Designing a nanobody against a LytTR-type domain

The target is an HTH LytTR-type domain-containing protein from Bacillales, or possibly one domain of it.

Target sequence: MIEQIKQNYISLIGLKEETTYSLIADDLYYIESVDSKTFIYDENHVYESNKKLYELEKLLESTHFIRISKNLIVNTMYVDHVRALFNGRFEATLTNGEKVIVNRHYAKSFKEKFLK

Starting nanobody sequence: QVQLVESGGGLVQAGGSLRLSCAASGNIFRRNTWGWYRQTPGSQRELVATISIDIAIGAGNTNYVDSVKGRFTISGDNAKNTVYLQMSSLKPEDTAVYYCNLILYILGDGGKYDYWGQGTQVTVSS

Folding the sequences together gives this model.
């Protein structure tokens, strides 16, 4: 029996220019912590979140998002390909051409999520 | 691989104007900083101006060395992957080789790619 999950999407709250948006998680590329602020990125826009990275990681634990460094969570739906680096790291290239480094501590969990 | 090509240098009288351009080829990420630097013989390369285009690192922020404030303007054209330096009220002291710099930031703990052009000569005669 194939389970169909059609209406069970996860949304995040993002702020941009004093406007609050409901952001569908599957549309988002990555989430980043910079100077104690949290930023959420879709294909073309950046939003600020009032949540810490670890809080968002927990909210997204059932999705294709995975923590890849101390300051970055990536949506593996938008990883186009990966390349192995020395010292146990990976370089992932996103569908928009941006590159991210998966550090050694997170490499195993990233591979398990990406290859599912 | 990114390559940078500068243009617009030359000889100009004091008080005159020049516009430098730097065009990038290759993959340009949205996370970048452009810079213009200059160097005279016997001196270290000096920052002239920068512009950042990523909101997380102060997108739209420009910075200038004090000696060019009010005279030089850095600007970008994202559609053409090009940065400009508009130089006005030029002085003999502005004579130098001007270099374009592009920094592309890799997300996570990945550091950056740092690219330089070959330079273009600006000579300001008195």
């Amino acid at each position: 029996m194939i389970e169909q999950i059609k209406q069970n999407y996860i949304s995040l709250i993002g702020l941009k220019e004093e406007t609050t948006y409901s952001l569908i998680a599957d549309d988002l590329y990555y989430i980043e912590s910079v100077d104690s602020k949290t930023f959420i990125y879709d294909e073309n826009h950046v939003y600020e979140s009032n949540k810490k990275l670890y809080e968002l990681e927990k909210l997204l634990e059932s999705t294709h998002f995975i923590r890849i460094s101390k300051n970055l969570i990536v949506n593996t739906m938008y990883v186009d390909h990966v390349r192995a680096l020395f010292n146990g790291r990976f370089e992932a290239t996103l569908t928009n051409g941006e590159k991210v480094i998966v550090n050694r501590h997170y490499a195993k969990s990233f591979k398990e999520k990406f290859l599912k | 691989q990114v390559q940078l090509v500068e243009s617009g240098g030359g000889l100009v009288q004091a008080g005159g104007s020049l516009r430098l351009s730097c065009a990038a080829s290759g993959n340009i990420f949205r996370r970048n900083t452009w810079g213009w630097y200059r160097q005279t013989p016997g001196s270290q390369r000096e920052l002239v101006a920068t512009i950042s285009i990523d909101i997380a690192i102060g997108a739209g922020n420009t910075n200038y060395v004090d000696s060019v404030k009010g005279r030089f303007t850095i600007s970008g054209d994202n559609a053409k992957n090009t940065v400009y330096l508009q130089m006005s009220s030029l002085k003999p002291e502005d004579t130098a080789v001007y270099y374009c710099n592009l920094i592309l930031y890799i997300l996570g703990d990945g550091g950056k790619y740092d690219y330089w052009g070959q330079g273009t000569q600006v000579t300001v005669s008195s």

The site lies mostly on the target's strands, where Tyr30, Tyr41, Val100 and Ile101 mix with the charged Glu32, Glu98 and Lys99. The nanobody meets it with its three binding loops, CDR1, CDR2 and CDR3. Numbering is sequential along each chain and follows no antibody scheme. Every structure and binding outcome here comes from computation, not from measurement.

Problem. The starting design is our incumbent, the design to beat. Is predicted binding gained or reduced by changing its isoleucine 28 to histidine?

Solution. Reduced, so the incumbent stays. In CDR1, Ile28 has no steady partner, and His28 only grazes the target's Glu43, Asn44, Asn96 and Glu98. Such faint contacts do not explain the loss.

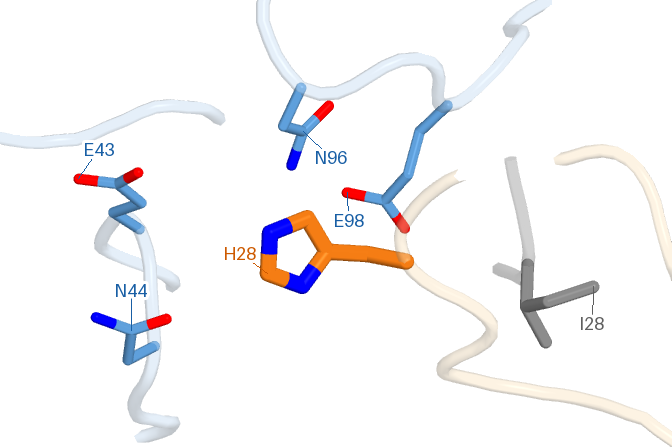
Isoleucine 28 (gray) to histidine (orange) near target Glu43, Asn44, Asn96 and Glu98 (blue), with the old binder laid onto the new pose. Only one of the repeated predictions is pictured each time, with dashes for its possible hydrogen bonds; the discussion ignores those that don't recur across predictions.

Problem. Does arginine 30 to serine, in CDR1, make this binder stickier?

Solution. No, it is predicted to be less sticky, and arginine stays. Arg30 forms a salt bridge with target Glu98, lies against Tyr41, and hydrogen-bonds to Tyr30 and the backbone of Asp42 and Glu43. The serine variant cannot be placed reliably, perhaps because a short, neutral side chain cannot span those partners.

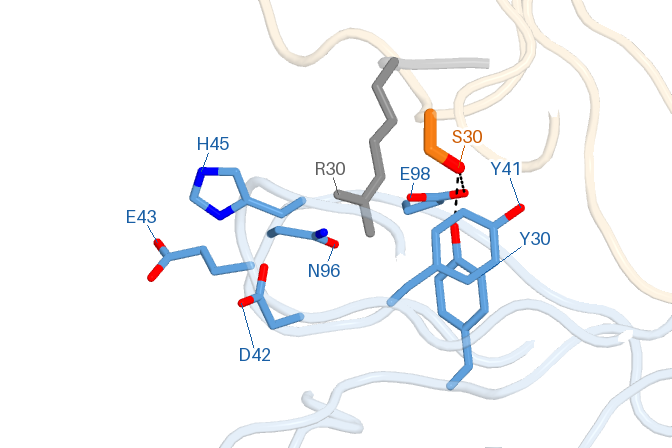
Arginine 30 to serine beside target Tyr30, Tyr41 and Glu98.

Problem. Does a variant combining arginine 30 to asparagine, leucine 107 to glycine, glycine 108 to glutamine and glycine 110 to tryptophan enhance binding?

Solution. No, predicted binding falls sharply, and none is kept. Besides removing Arg30, the variant alters CDR3, where Leu107 rests on target Tyr30 and Val100 and both glycines skim the surface near Ile101. No dependable complex emerges, and we cannot single out a culprit.

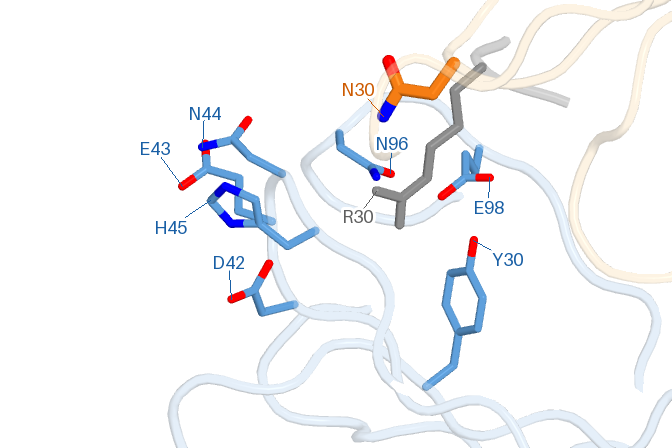
Arginine 30 to asparagine near target Tyr30 and Glu98, with the variant laid onto the earlier pose.

Problem. Is binding gained or reduced with arginine 30 to lysine?

Solution. Greatly reduced in the prediction, so Arg30 remains. Lysine keeps the charge, yet the variant has no clear placement. Its single amino group probably cannot reproduce the spread of hydrogen bonds that arginine offers target Tyr30, Asp42 and Glu43.

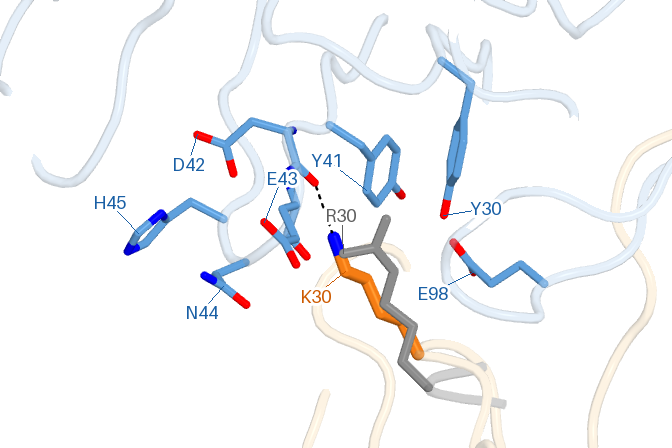
Arginine 30 to lysine beside target Tyr30, Asp42, Glu43 and Glu98.

Problem. Does arginine 31 to methionine, next along CDR1, make the binder stickier?

Solution. No, it is modelled as far less sticky and is dropped. Arg31 forms a salt bridge with target Glu32 and a hydrogen bond with Tyr41. The variant's position is uncertain, but neutral methionine cannot make that bridge, a likely cause of the loss.

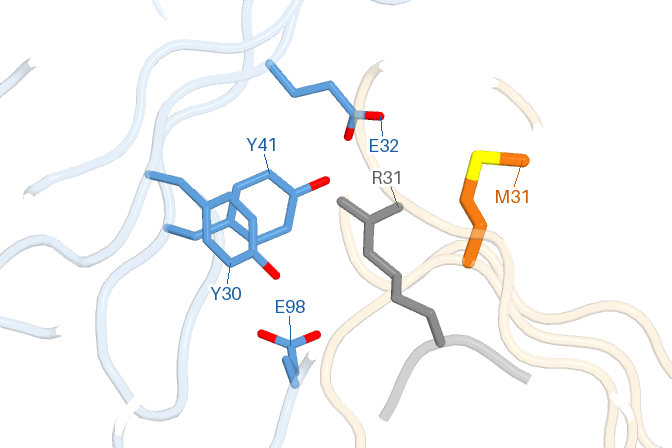
Arginine 31 to methionine beside target Glu32 and Tyr41.

Problem. Does the isoleucine 106 to threonine variant, in CDR3, enhance binding?

Solution. Yes, it enhances predicted binding and becomes the incumbent. Ile106 touches target Lys99, Val100 and Ile101, and the smaller Thr106 gives up Val100. Meanwhile binder Asp109 gains a backbone hydrogen bond with target Ile101 and contact with Asn103, and binder Tyr113 meets target Lys99. Threonine, branched like isoleucine, may preserve the local shape while letting the loop settle closer.

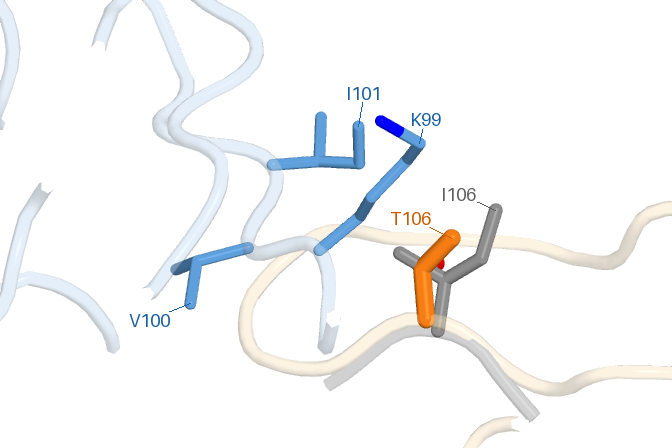
Isoleucine 106 to threonine beside target Lys99, Val100 and Ile101.

Problem. Is binding gained or reduced with glycine 108 to tyrosine?

Solution. Computed binding is much reduced, and glycine stays. This CDR3 residue brushes target Ile68, Ser69, Leu72 and Ile101, whereas the tyrosine variant finds no convincing fit. The ring may lack room, or the loop may need a bend that glycine allows.

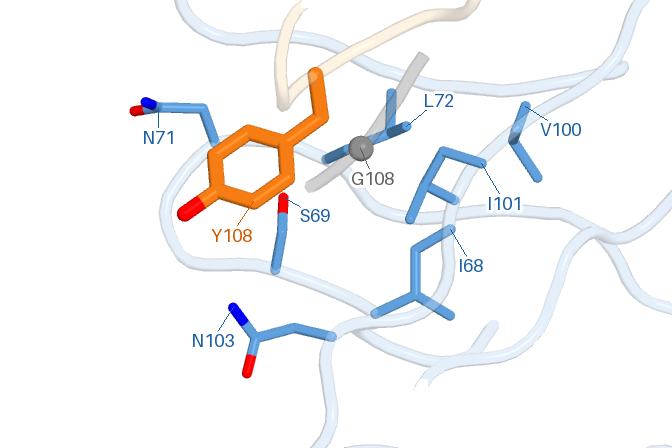
Glycine 108 to tyrosine beside target Ile68, Ser69, Leu72 and Ile101.

Problem. Do arginine 30 to threonine, isoleucine 55 to alanine, aspartate 109 to arginine and tyrosine 113 to phenylalanine together make the binder stickier?

Solution. No, it is predicted to be far less sticky, and the incumbent holds. Ile55 in CDR2 has no steady contact to lose, but the Arg30 network goes, as does the Tyr113 hydroxyl available to bond with target Glu91. Position 109, beside target Ile101 and Asn103, also reverses charge. The variant has no trustworthy pose, and these effects cannot be separated.

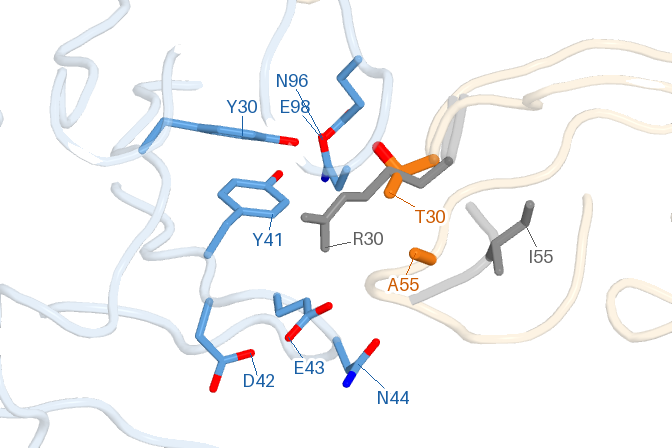
Arginine 30 to threonine and isoleucine 55 to alanine, laid onto the earlier pose, with target Tyr30, Tyr41 and Glu98.

Problem. Does the arginine 31 to lysine variant enhance binding?

Solution. Yes, modelled binding improves, and lysine is carried forward. Lys31 keeps the salt bridge with target Glu32, while binder Asn27 gains contact with target Gly97 and the Arg30 backbone bonds to target Glu98. Set beside methionine, this suggests that position 31 needs a positive charge, and that a slimmer one helps CDR1 settle.

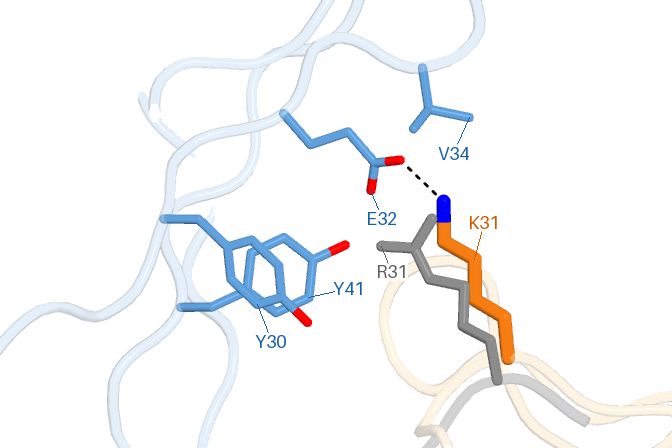
Arginine 31 to lysine beside target Glu32, Val34 and Tyr41.

Problem. Is binding gained or reduced with alanine 56 to isoleucine plus glycine 108 to phenylalanine?

Solution. Predicted binding is heavily reduced, and neither is kept. Ala56 in CDR2 sits against target Phe39 and Tyr41, and Gly108 lies near target Leu72. With both enlarged, the binder cannot be placed with confidence. Crowding at 108 would echo the tyrosine result, though position 56 may contribute.

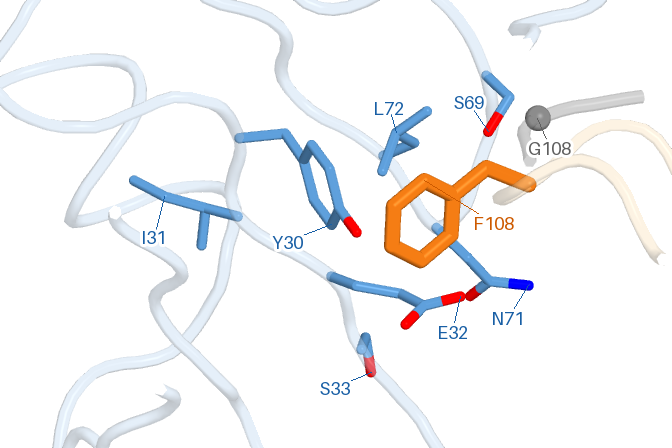
Glycine 108 to phenylalanine, laid onto the earlier pose, near target Ser69, Asn71 and Leu72.

Problem. Does threonine 106 to asparagine make the binder stickier?

Solution. No, it is expected to be much less sticky, so threonine stays. Thr106 nestles against target Lys99 and Ile101, while the asparagine variant has no reliable placement. Asparagine is more polar and lacks the branch near the backbone that threonine and isoleucine share, and either difference may matter.

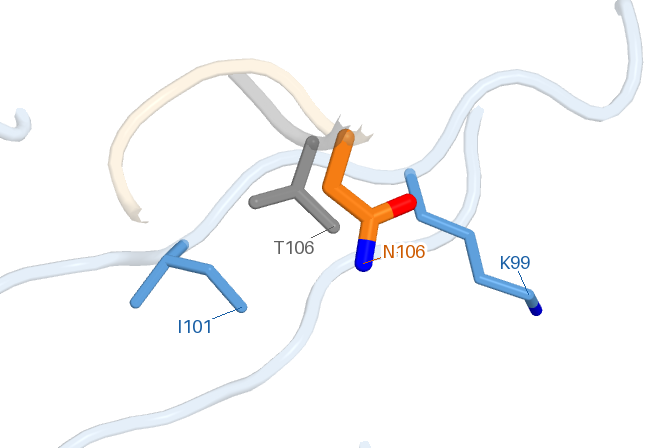
Threonine 106 to asparagine beside target Lys99 and Ile101.

Problem. Does the phenylalanine 29 to glutamate variant, in CDR1, enhance binding?

Solution. No, it greatly reduces predicted binding and is set aside. Phe29 covers target Gly97, Glu98 and Lys99. Glu29 bonds to the Lys99 backbone but brings its negative charge close to Glu98, probably causing repulsion. Binder Thr106 and Leu107 also lose their hold on target Lys99, and new bonds from binder Asp109 to target Arg89 and Asn103 apparently cannot compensate.

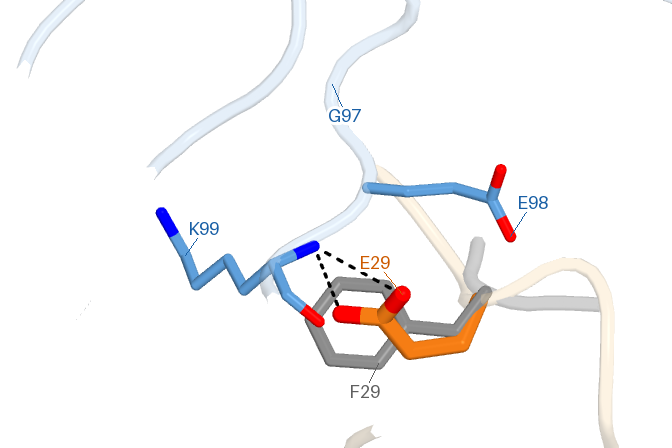
Phenylalanine 29 to glutamate beside target Gly97, Glu98 and Lys99.

Problem. Is binding gained or reduced with phenylalanine 29 to tryptophan plus arginine 30 to serine?

Solution. Gained, by prediction, and both join the incumbent. Trp29 keeps the old ring's contacts and adds a hydrogen bond to the target's Gly97 backbone. Ser30 gives up the salt bridge and arginine's wider reach but still hydrogen-bonds to target Tyr30 and Glu98. Elsewhere some packing is lost, while binder Asn27 and Tyr113 gain bonds to target Asn96 and Arg83, respectively. Serine alone fares worse in the starting design, so its value seems to depend on its company, whether Trp29 or the earlier changes.

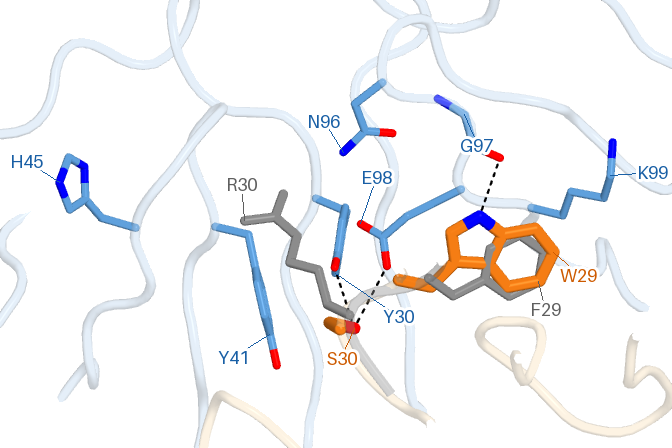
Phenylalanine 29 to tryptophan and arginine 30 to serine beside target Tyr30, Gly97, Glu98 and Lys99.

Problem. Do serine 30 to asparagine and aspartate 109 to alanine make the binder stickier?

Solution. No, it is computed to be less sticky, and both are dropped. Asn30 keeps serine's hydrogen-bond partners, and Ala109 trades a backbone bond with target Arg89 for one with Ile101. The cost may lie farther off, as binder Ile57 leaves target Phe39 and binder Tyr113 loses its bond to target Arg83.

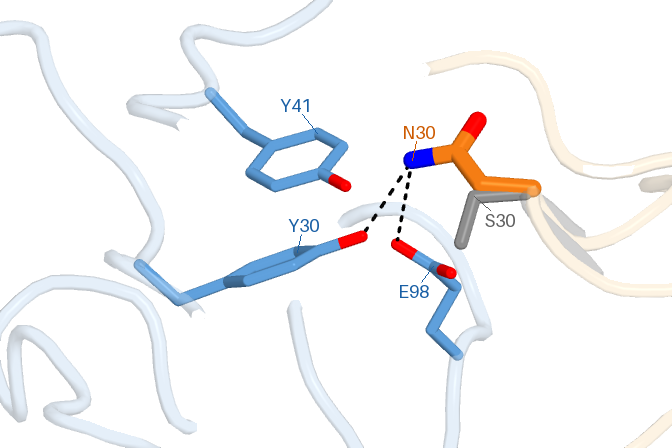
Serine 30 to asparagine beside target Tyr30, Tyr41 and Glu98.

Problem. With CDR1 now altered, does isoleucine 28 to histidine enhance binding?

Solution. No, it again reduces predicted binding and is not kept. Unlike Ile28, His28 finds a partner, target Asn44. In CDR2, Ile55 gains contact with target Val46 while Ile57 loses target Phe39. That may be a poor trade, though the contacts do not settle it.

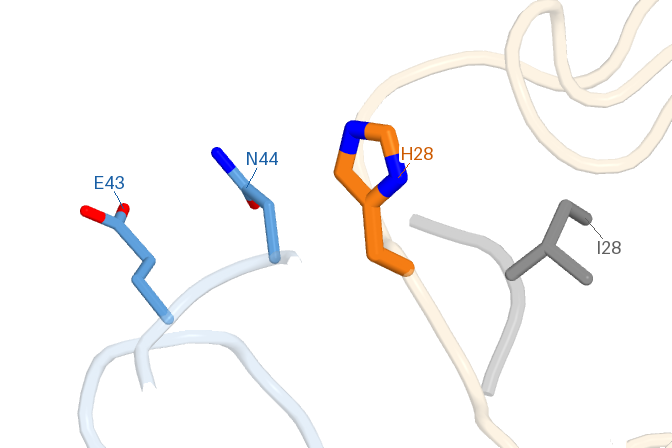
Isoleucine 28 to histidine beside target Glu43 and Asn44.

Problem. Is binding gained or reduced with isoleucine 28 to histidine, isoleucine 55 to arginine, leucine 104 to glycine and leucine 107 to valine?

Solution. Predicted binding is gained, and all four are kept. Val107 retains leucine's backbone bonds with target Lys99 and Ile101 and its contact with Tyr30 and Val100, and adds Glu32 and Leu72. His28 now lies against target Asn96 and Gly97 and bonds to the Gly97 backbone, while binder Asn27 and Trp29 lose their bonds there. Position 55 leaves target Tyr41 and only grazes Asn44 and Val46, and position 104 has no steady contact before or after. Histidine alone loses twice, so the other changes probably matter, but none can take individual credit.

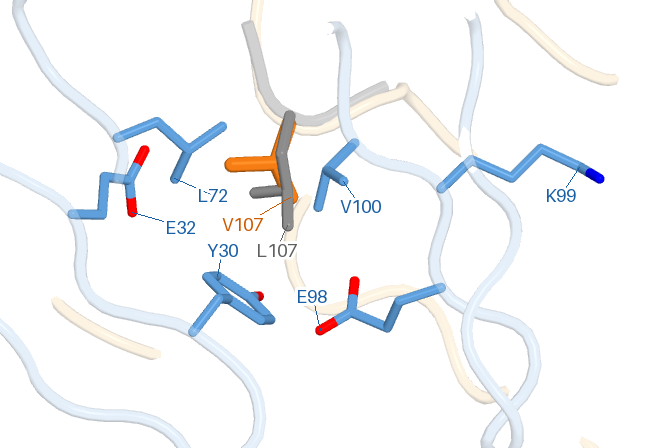
Leucine 107 to valine beside target Tyr30, Glu32, Leu72 and Val100.

This variant is the best design overall, with a confidently modelled interface and far better predicted binding than the start. It carries His28, Trp29, Ser30, Lys31, Arg55, Gly104, Thr106 and Val107.

Final sequence: QVQLVESGGGLVQAGGSLRLSCAASGNHWSKNTWGWYRQTPGSQRELVATISIDRAIGAGNTNYVDSVKGRFTISGDNAKNTVYLQMSSLKPEDTAVYYCNLIGYTVGDGGKYDYWGQGTQVTVSS

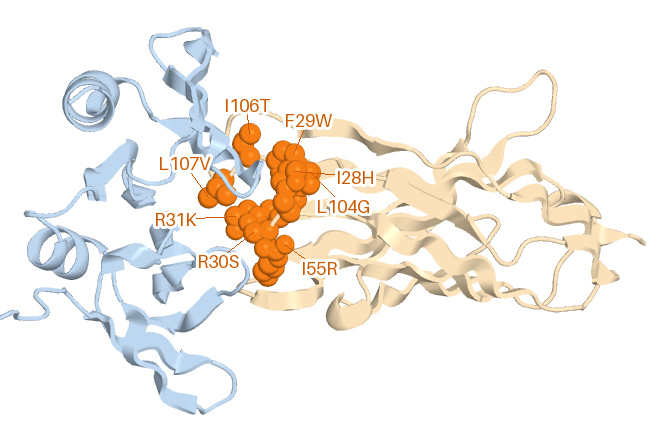
The final complex, with the target pale blue, the binder pale orange and the side chains that differ from the start as orange spheres.

What, then, does this target want? In CDR1, the predictions favor an aromatic residue at 29 against target Lys99, hydrogen bonds from 30 to target Tyr30 and Glu98, and a positive charge at 31, preferably lysine, facing target Glu32. Arginine serves best at 30 in the starting loop, while Ser30 and His28 appear in improved designs only alongside other changes.

In CDR3, they favor backbone pairing between 107 and target Lys99 and Ile101, with compact, branched side chains: threonine at 106 and, in the final combination, valine at 107. Binder Tyr113 adds hydrogen bonds to target Arg83 and Glu91, and the nonpolar Ala56 and Ile57 of CDR2 cover target Phe39. The predictions argue against a negative charge at binder position 29, lysine as a stand-in for Arg30, loss of the charge at 31, asparagine at 106 and bulky replacements for Gly108.